The target is a DUF2241 domain-containing protein, named for a domain of unknown function, and the sequence used here may be just one domain of it. The site is a surface of strand edges bordered by loops and short helices, and the binder is an 87-residue minibinder.

Target sequence: MKGEKDLHTLLRTMKPKHNIGDYVFCVIHDFTGINMDDIVLFFKEQEGTTIIIKKELADHLKLDYSFVSGWITLTVHSSLEAIGLTAAFSAALSEAGISCNVVAAFYHDHIFVPKEDTPKAIEVLNRFSA

Starting binder: GEPVHVESAGDYDYYLAPREVLDARGLRPVYAVAAQRRGSDREPWVFLFPAEGRDFDATLRRVREQVRLGESVMELFAALARIFAAQ

Backbone model:
């Protein structure tokens, strides 16, 4: 399936998927003891490499984190040329009082919201295709 | 844009694509290195790093050089973290 470039079509056809589990953002400085199958993504920053993993795993590895997130994947393929998609989602969630982190990854956009806001975030995102 | 195939090594095909992230600091351009296992329907492993100040073709060549060292996906991502650590 090739990437969809028209913002209006993307908004009308996207379907949010709630991924089961609680997820956290942790900073690591080396990759020792990390199993690739457990990691949602890696993001290199000045402070180190941020990984997103399940809360239970972070607790087991004794990694620090400051908040617990729900993970929502948008099932419509996106591309950089569909500028405004991230801004539209962010604005809608913000108007509902929900902070978010958005990653436009290889095939899909991924949205991380506070754990307690996940059901409401799904409702907000579903309104785009209603 | 569309991902560009960088190189193949072992069971994996590697891609580079311009992407973006949004957090409290706003919308920021990034590059994504994706490692896709051939014949698998698992989503690829993705390593993100800031794109600002980095030419796409030069970045592609740097990533290709690292893939050709024949290291595992995890060792590749660790090497990329060191290469793109500064700035």
């Amino acid at each position: 399936m090739k990437g969809e470039k028209d913002l209006h079509t993307l908004l009308r056809t996207m379907k949010p998927k709630h991924n089961i589990g609680d997820y956290v953002f942790c900073v690591i400085h080396d990759f020792t003891g990390i199993n690739m199958d457990d990691i949602v993504l890696f993001f290199k920053e000045q402070e180190g490499t941020t990984i997103i993993i399940k809360k239970e795993l972070a607790d087991h590895l004794k990694l620090d984190y400051s908040f617990v997130s729900g993970w929502i994947t948008l099932t419509v393929h996106s591309s950089l040329e569909a500028i405004g998609l991230t801004a539209a989602f962010s604005a809608a969630l913000s108007e509902a009082g929900i902070s978010c982190n958005v990653v436009a990854a290889f095939y899909h956009d991924h949205i991380f919201v506070p754990k307690e806001d996940t059901p409401k975030a799904i409702e907000v995102l579903n309104r785009f295709s209603a | 844009g569309e991902p560009v195939h960088v190189e193949s090594a072992g069971d994996y095909d590697y891609y580079l694509a311009p992407r973006e992230v949004l957090d409290a600091r706003g919308l920021r351009p990034v590059y994504a290195v994706a490692a896709q296992r051939r014949g698998s329907d698992r989503e690829p492993w993705v390593f993100l790093f800031p794109a600002e100040g980095r030419d796409f073709d030069a970045t592609l060549r740097r990533v290709r050089e690292q893939v050709r060292l024949g290291e595992s996906v995890m060792e590749l991502f660790a090497a990329l973290a060191r290469i793109f650590a500064a700035q």

In the starting model, the binder's second strand pairs with the target backbone at Val102 and Ala104, and its fourth strand does the same at Phe42 and Lys44. Its second helix lies against target Phe31 and Met36.

All the structures and binding effects that follow are computed predictions, not measurements. Each candidate is made from, and compared with, the best design so far, called the reference. Mutations always refer to the binder.

## Candidate 1: two strands and a loop

If P3A/V21R/P50V were adopted, would it be worth keeping? No, predicted binding declines sharply.

In the reference, the binder's loop residue Pro3 rests on target Phe106, its second-strand Val21 sits against target Phe43 and Val103, and its fourth-strand Pro50 grazes target Phe43 and Lys44. The candidate has no reliable bound structure. A long, charged arginine seems a poor match for the nonpolar spot around Val21, but the mutations arrive together and none can be singled out.

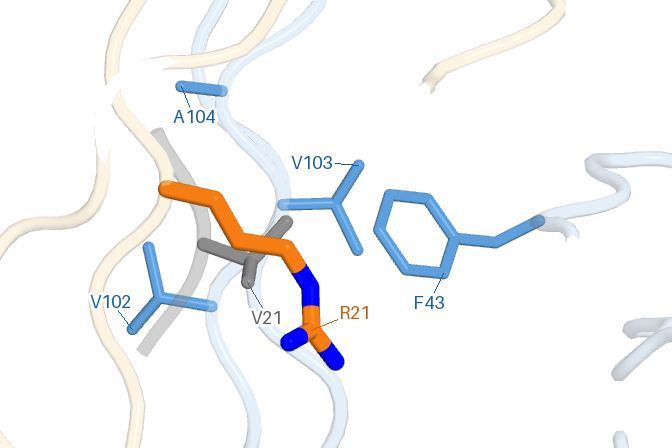
V21R near target Phe43, Val102, Val103 and Ala104, with the old side chain gray, the new one orange and target residues blue. The close-ups each come from a single predicted structure, whose polar contacts are dashed; the discussion ignores those that don't recur across predictions.

## Candidate 2: the third strand

Does R28H increase binding, decrease it or leave it unchanged? It is predicted to decrease it greatly.

Binder Arg28 lies against target Phe43, and with histidine the model cannot place the binder confidently. Arginine's long, flexible side chain can lie along an aromatic ring while carrying a positive charge. Histidine is shorter and mostly neutral, so it may lack the reach or the charge this spot needs.

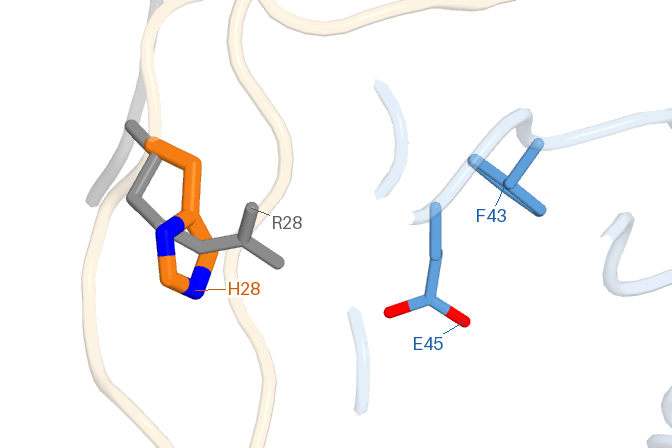
R28H beside target Phe43 and Glu45.

## Candidate 3: a loop charge

Does E43K give the target a stronger partner than the reference? No, a much weaker one is predicted.

Binder Glu43 sits in a loop and only brushes target His108 and His110. Reversing its charge leaves no dependable pose. Such light contacts hardly explain so large an effect, though an acid may suit the neighboring histidines better than a base does.

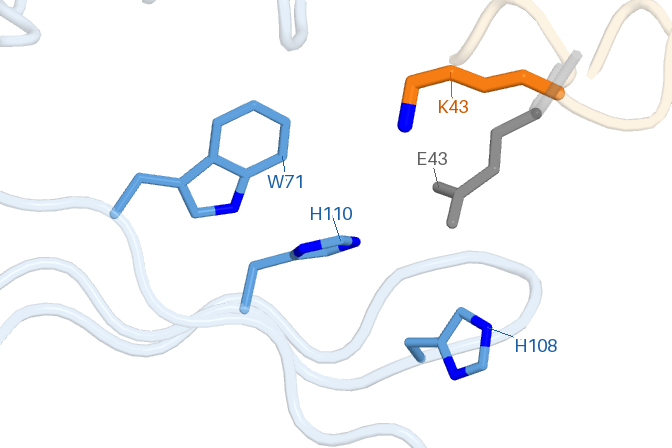
E43K laid onto the reference pose, near target Trp71, His108 and His110.

## Candidate 4: a leucine isomer

Is it true that L27I would cost the binder some of its binding? No, binding is predicted to be retained at about the same level.

On the binder's third strand, Leu27 contacts Thr86 in a target helix. Isoleucine keeps that contact and also reaches target Ala87. The two side chains have the same size and similar hydrophobicity, and the added contact brings no evident gain. The reference keeps leucine.

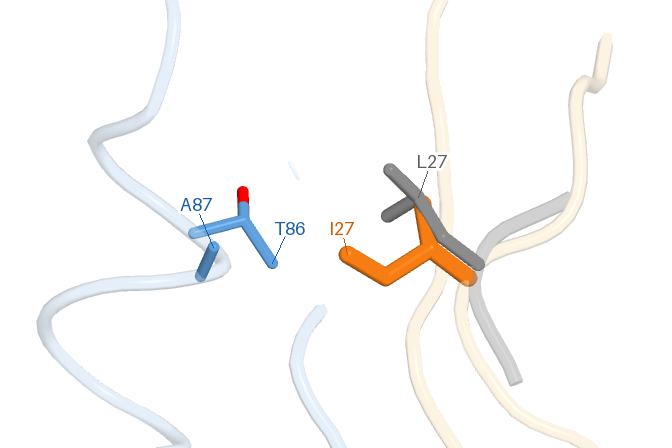
L27I next to target Thr86 and Ala87.

## Candidate 5: the second helix

How does M74K affect the thermodynamic favorability of binding? In the prediction, it goes up by a large margin.

Binder Met74 nestles among target Phe31, Ile34, Met36 and Phe42. Lysine gives up Phe42 but stays against the others, and it adds hydrogen bonds to the backbone of Phe31 and Ile34. The likely lesson is that a hydrophobic patch can have a polar rim: lysine's carbon chain stands in for methionine, while its amino group serves the backbone oxygens of the target loop. This candidate becomes the reference.

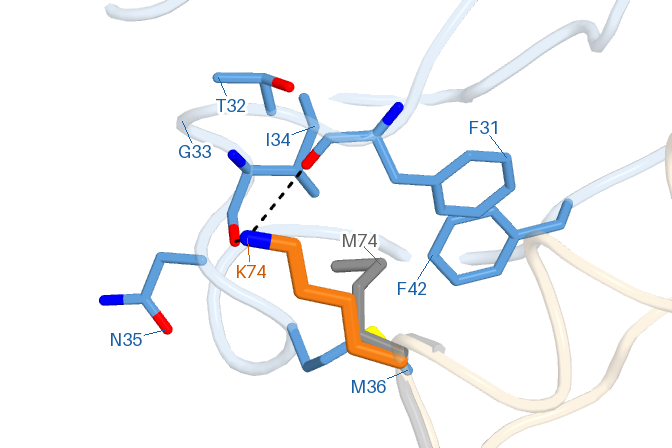
M74K with target residues Phe31 through Met36, and Phe42.

## Candidate 6: strand, loop and helix

Does L22W/D23S/K74F damage the interface? Yes, predicted binding suffers severely.

Binder Leu22 contacts target Thr86 and Val102 and pairs with the Val102 backbone. Binder Asp23 follows it in a loop, near the like charge of target Glu45 in the starting model. No trustworthy complex emerges for the candidate. Phenylalanine cannot make the side-chain hydrogen bonds of Lys74, and tryptophan may crowd the strand pairing, but the share of each mutation is unknown.

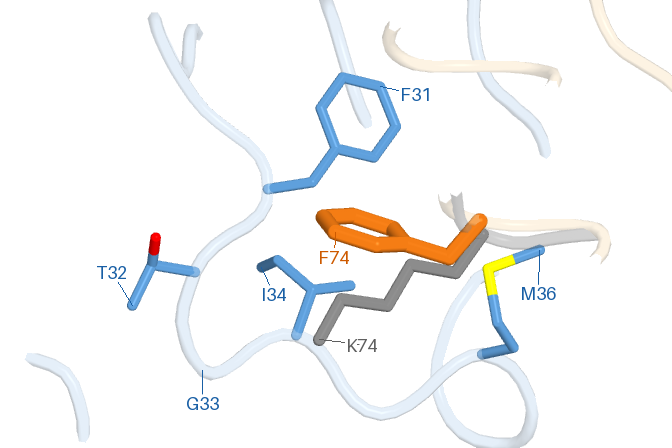
K74F laid onto the reference pose, near target Phe31, Thr32, Gly33, Ile34 and Met36.

## Candidate 7: near the helix end

Would A85V be worth adopting? No, modelled binding falls steeply.

Binder Ala85, near the end of the second helix, makes only glancing contact with target Lys44. With valine, the binder's placement becomes uncertain. The contacts do not explain this, but a branched nonpolar side chain is less comfortable in a helix and may be too bulky beside the lysine.

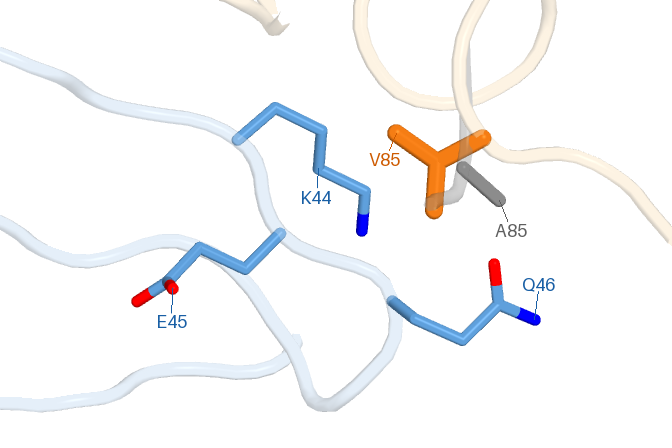
A85V near target Lys44, Glu45 and Gln46.

## Candidate 8: the second strand

With R19N, is binding increased, decreased or unchanged? The computation has it strongly decreased.

Binder Arg19 lies along target Ala104 and Ala105 and hydrogen-bonds to the backbone of Ala105 and Phe106. The asparagine version yields no convincing pose. Asparagine can also donate hydrogen bonds, but it is probably too short to reach the same backbone atoms.

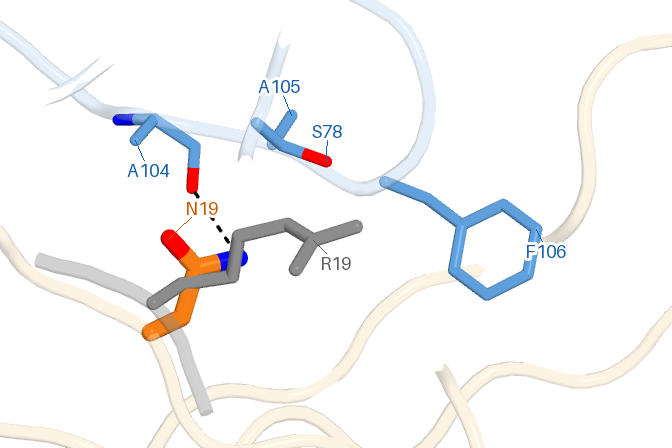
R19N with target Ser78, Ala104, Ala105 and Phe106.

## Candidate 9: the middle of the helix

Does F77E make a stronger partner for the target? No, the prediction is a far weaker one.

Binder Phe77 fits against target Phe31, Met36 and Phe42, all of them nonpolar. With glutamate, no bound arrangement is well supported. The mutation removes an aromatic ring and probably pushes a charge into a place where nothing compensates for the loss of surrounding water.

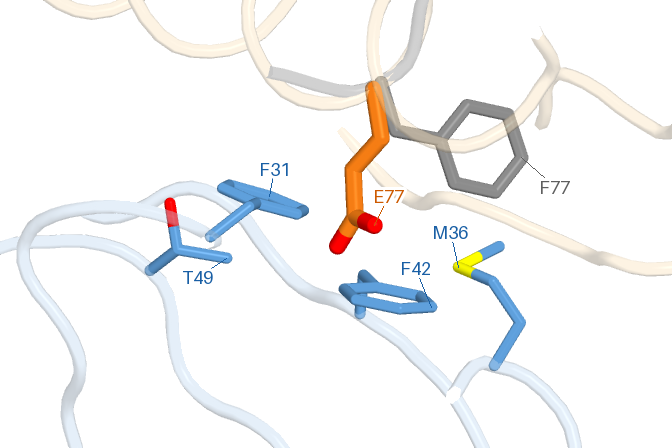
F77E laid onto the reference pose, among target Phe31, Met36, Phe42 and Thr49.

## Candidate 10: loop, strand and helix

Is it true that D23F/F47L/A85S costs some binding? Yes, binding is predicted to weaken.

In place of Asp23, binder Phe23 meets target Phe25, Phe43, Asn101 and Val103, while binder Val21 loses target Phe43. On the fourth strand, Leu47 keeps target Phe42 but lacks the Lys44 contact that Phe47 makes. Binder Ser85 and Ala81 now press against Lys44, and binder Leu48 reaches target Leu41. New contacts therefore do not guarantee a better design, although this candidate alone cannot show which mutation is responsible. None is carried forward from it.

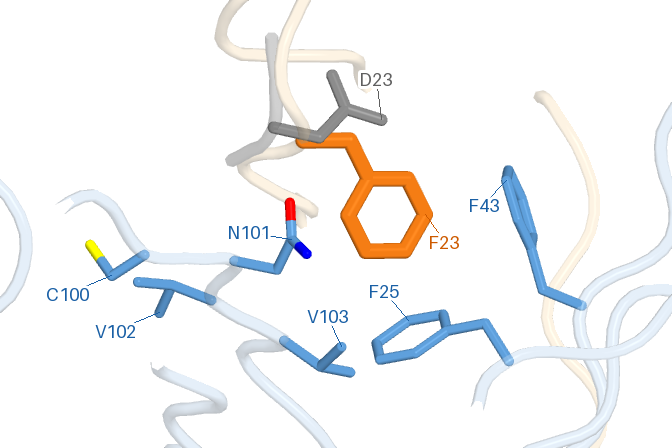
D23F among target Phe25, Phe43, Cys100, Asn101, Val102 and Val103.

## Candidate 11: a shorter acid at 43

What does E43D do to the favorability of binding? It is predicted to be essentially unaffected.

Binder Glu43 skims target His108 and His110, and aspartate just as lightly skims Tyr107 and His108. Set beside E43K, this suggests that charge matters more here than exact length. The reference keeps glutamate.

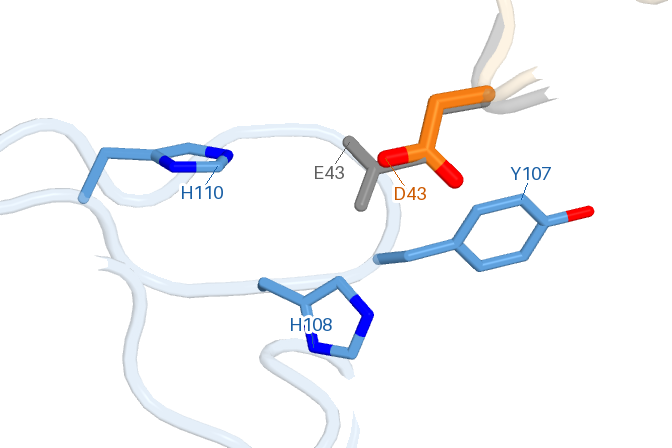
E43D near target Tyr107, His108 and His110.

## Candidate 12: removing a methyl group

Does A81G harm the interface? Yes, binding is expected to suffer.

Binder Ala81, on the second helix, sets its methyl group against target Phe31. Glycine loses that contact and is left with only a faint touch on target Lys44. It also tends to destabilize helices, so both lost packing and added flexibility could contribute.

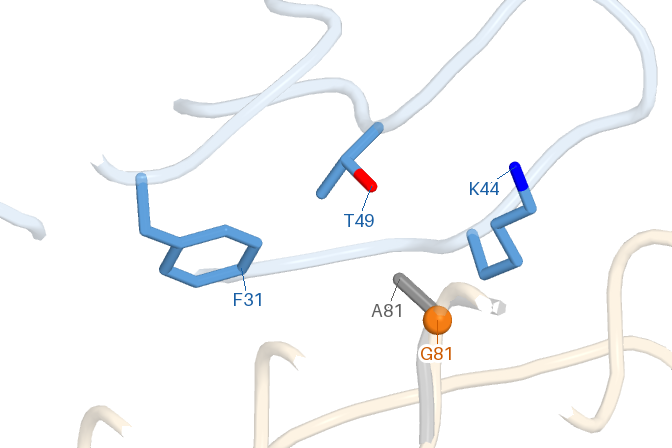
A81G with target Phe31, Lys44 and Thr49.

## Candidate 13: a hydroxyl at 21

Is V21T worth keeping? No, predicted binding drops a long way.

Binder Val21 fits snugly against target Phe43 and Val103, whereas threonine makes only marginal contact with those residues and Val102. The side chains are nearly the same shape, with a hydroxyl replacing a methyl. Polarity is thus the likely problem, which also agrees with the result for the candidate carrying V21R.

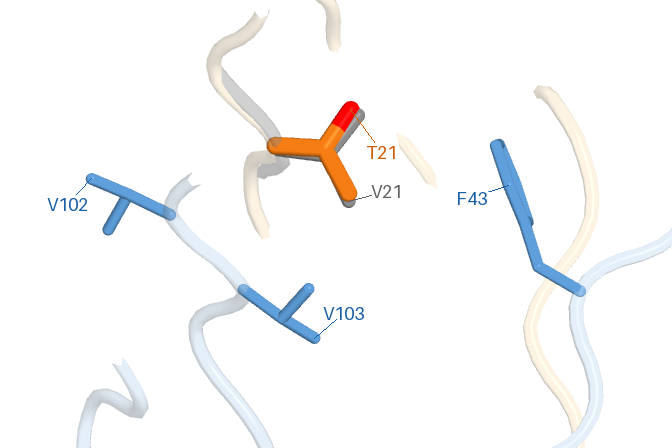
V21T beside target Phe43, Val102 and Val103.

## Candidate 14: a hydroxyl at 85

Does A85S by itself raise binding, lower it or leave it alone? It is predicted to raise it.

Binder Ala85 and its serine replacement both just graze target Lys44, so the contacts do not account for the gain. A small polar group may suit the lysine's surroundings without the branched bulk of valine. The result also suggests that serine is not the liability in candidate 10. This candidate becomes the reference.

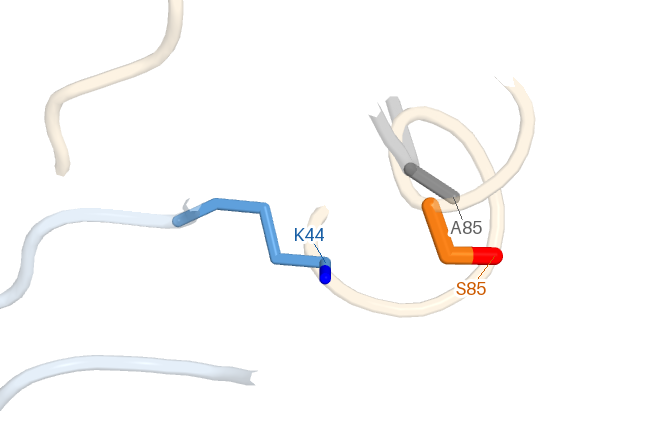
A85S next to target Lys44.

## Candidate 15: a strand and both helices

Does E20F/A58D/F84L offer the target a stronger partner? Yes, the prediction is a stronger one.

Binder Phe20 preserves the backbone pairing of Glu20 with target Ala104 and adds nonpolar contact with target Ile83. On the second helix, Leu84 settles against target Lys44, which Phe84 scarcely reaches. Position 58, on the first helix, has no consistent target contact as either alanine or aspartate.

Elsewhere, binder Ser85 now hydrogen-bonds to Lys44, Ala81 leans on the same lysine, and Trp45 picks up target Asp37. Covering Ile83 and fitting more closely around Lys44 are both plausible benefits, but no single mutation can be credited. All three pass into the new reference.

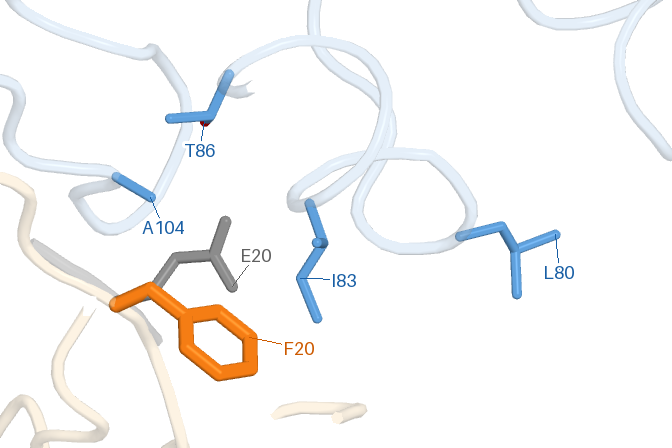
E20F with target Leu80, Ile83, Thr86 and Ala104.

## Candidate 16: a longer acid at 23

Is it true that D23E gives up some binding? Yes, and the predicted loss is large.

Binder Asp23 now lightly touches target Cys100 and Asn101, while glutamate finds no lasting contact. Binder Phe20 gains target Leu80, but Val21 loses target Phe43, Arg25 loses its salt bridge to target Glu45, and Glu43 loses a hydrogen bond to target His108. Since the charge is unchanged, aspartate's short side chain may help shape the loop and position its neighbors.

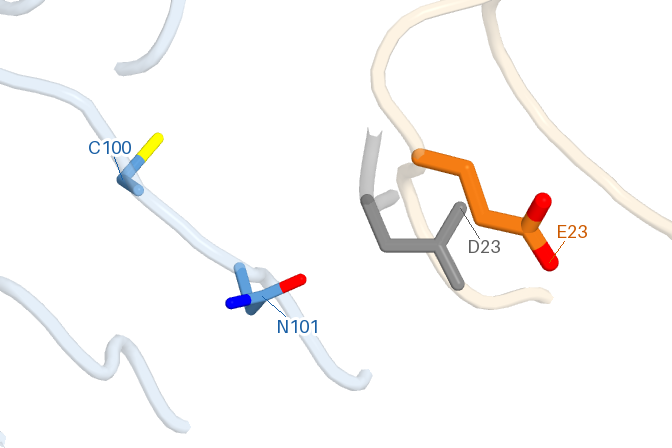
D23E near target Cys100 and Asn101.

## Candidate 17: a ring at 23

How does D23F alone change the favorability of binding? The computed favorability goes down.

Binder Phe23 makes firm contact with target Phe43, Asn101 and Val103, far more than Asp23 offers. Yet binder Val21 again loses target Phe43, and the salt bridge from binder Arg25 to target Glu45 again disappears. Glutamate and phenylalanine cause these same losses despite very different chemistry, which suggests that the loop depends on aspartate's compact geometry.

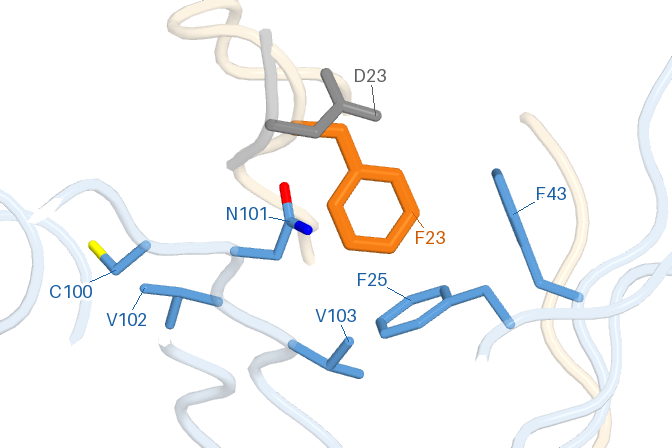
D23F with target Phe25, Phe43, Cys100, Asn101, Val102 and Val103.

## Candidate 18: the fourth strand

Does F47L alone damage the interface? Yes, binding is predicted to decline.

Binder Phe47 spans target Phe42 and Lys44, while leucine reaches only Phe42, as in candidate 10. The broad ring probably bridges the two in a way that a smaller hydrophobic side chain cannot. The reference keeps phenylalanine.

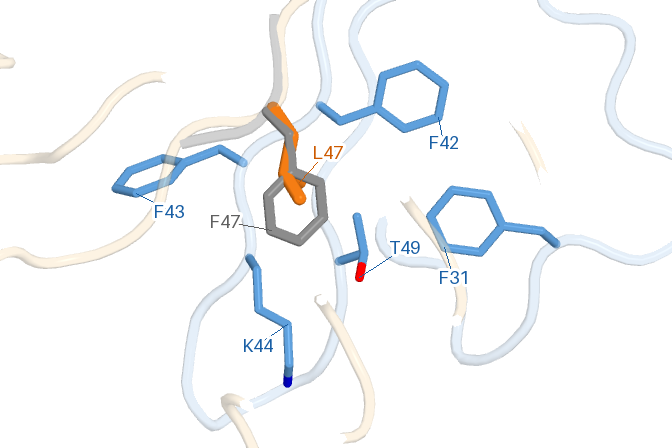
F47L among target Phe31, Phe42, Phe43, Lys44 and Thr49.

## What this target asks of a binder

The best design overall is candidate 15, which carries E20F/A58D/M74K/F84L/A85S. It is predicted to bind far better than the starting design, and its interface is modelled with confidence.

Final binder: GEPVHVESAGDYDYYLAPRFVLDARGLRPVYAVAAQRRGSDREPWVFLFPAEGRDFDDTLRRVREQVRLGESVKELFAALARILSAQ

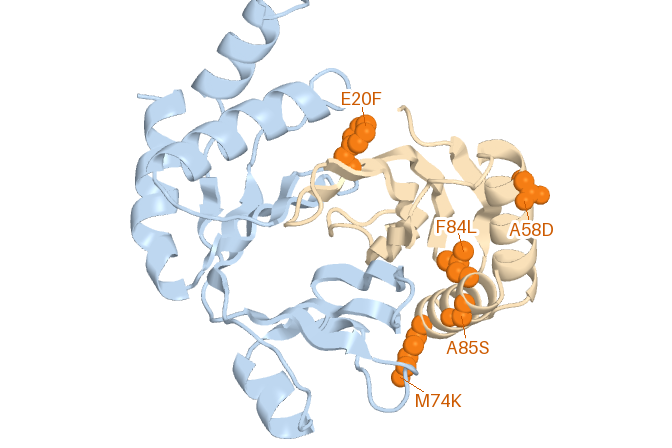
The whole final complex, with the target pale blue, the binder pale orange and the side chains that differ from the start as orange spheres.

The best predicted design rests on backbone pairing along two target edges: binder positions 20 and 22 with target Ala104 and Val102, and binder positions 46 and 48 with target Phe42 and Lys44. Around that frame, the predictions favor nonpolar side chains on nonpolar patches. Binder Val21 covers target Phe43 and Val103, Phe47 spans target Phe42 and Lys44, and Phe77 and Ala81 meet the patch around target Phe31.

At the rims, they favor long, basic side chains. Binder Lys74 and Arg19 reach the backbone of target loops, and Arg28 joins Arg25 in salt bridges to target Glu45 in the final model. They also favor aspartate at binder position 23, either acid at 43, and a small polar serine at 85 beside target Lys44. Binder Phe20 and Leu84 are supported only as part of a group with Asp58, while position 27 accepts leucine or isoleucine.

The predictions argue against polar or charged groups at binder positions 21 and 77, shorter side chains at 19, 28, 47 and 81, lysine at 43 and valine at 85. They also disfavor a larger residue at 23, even one that adds contacts of its own, probably because it disturbs those of its neighbors.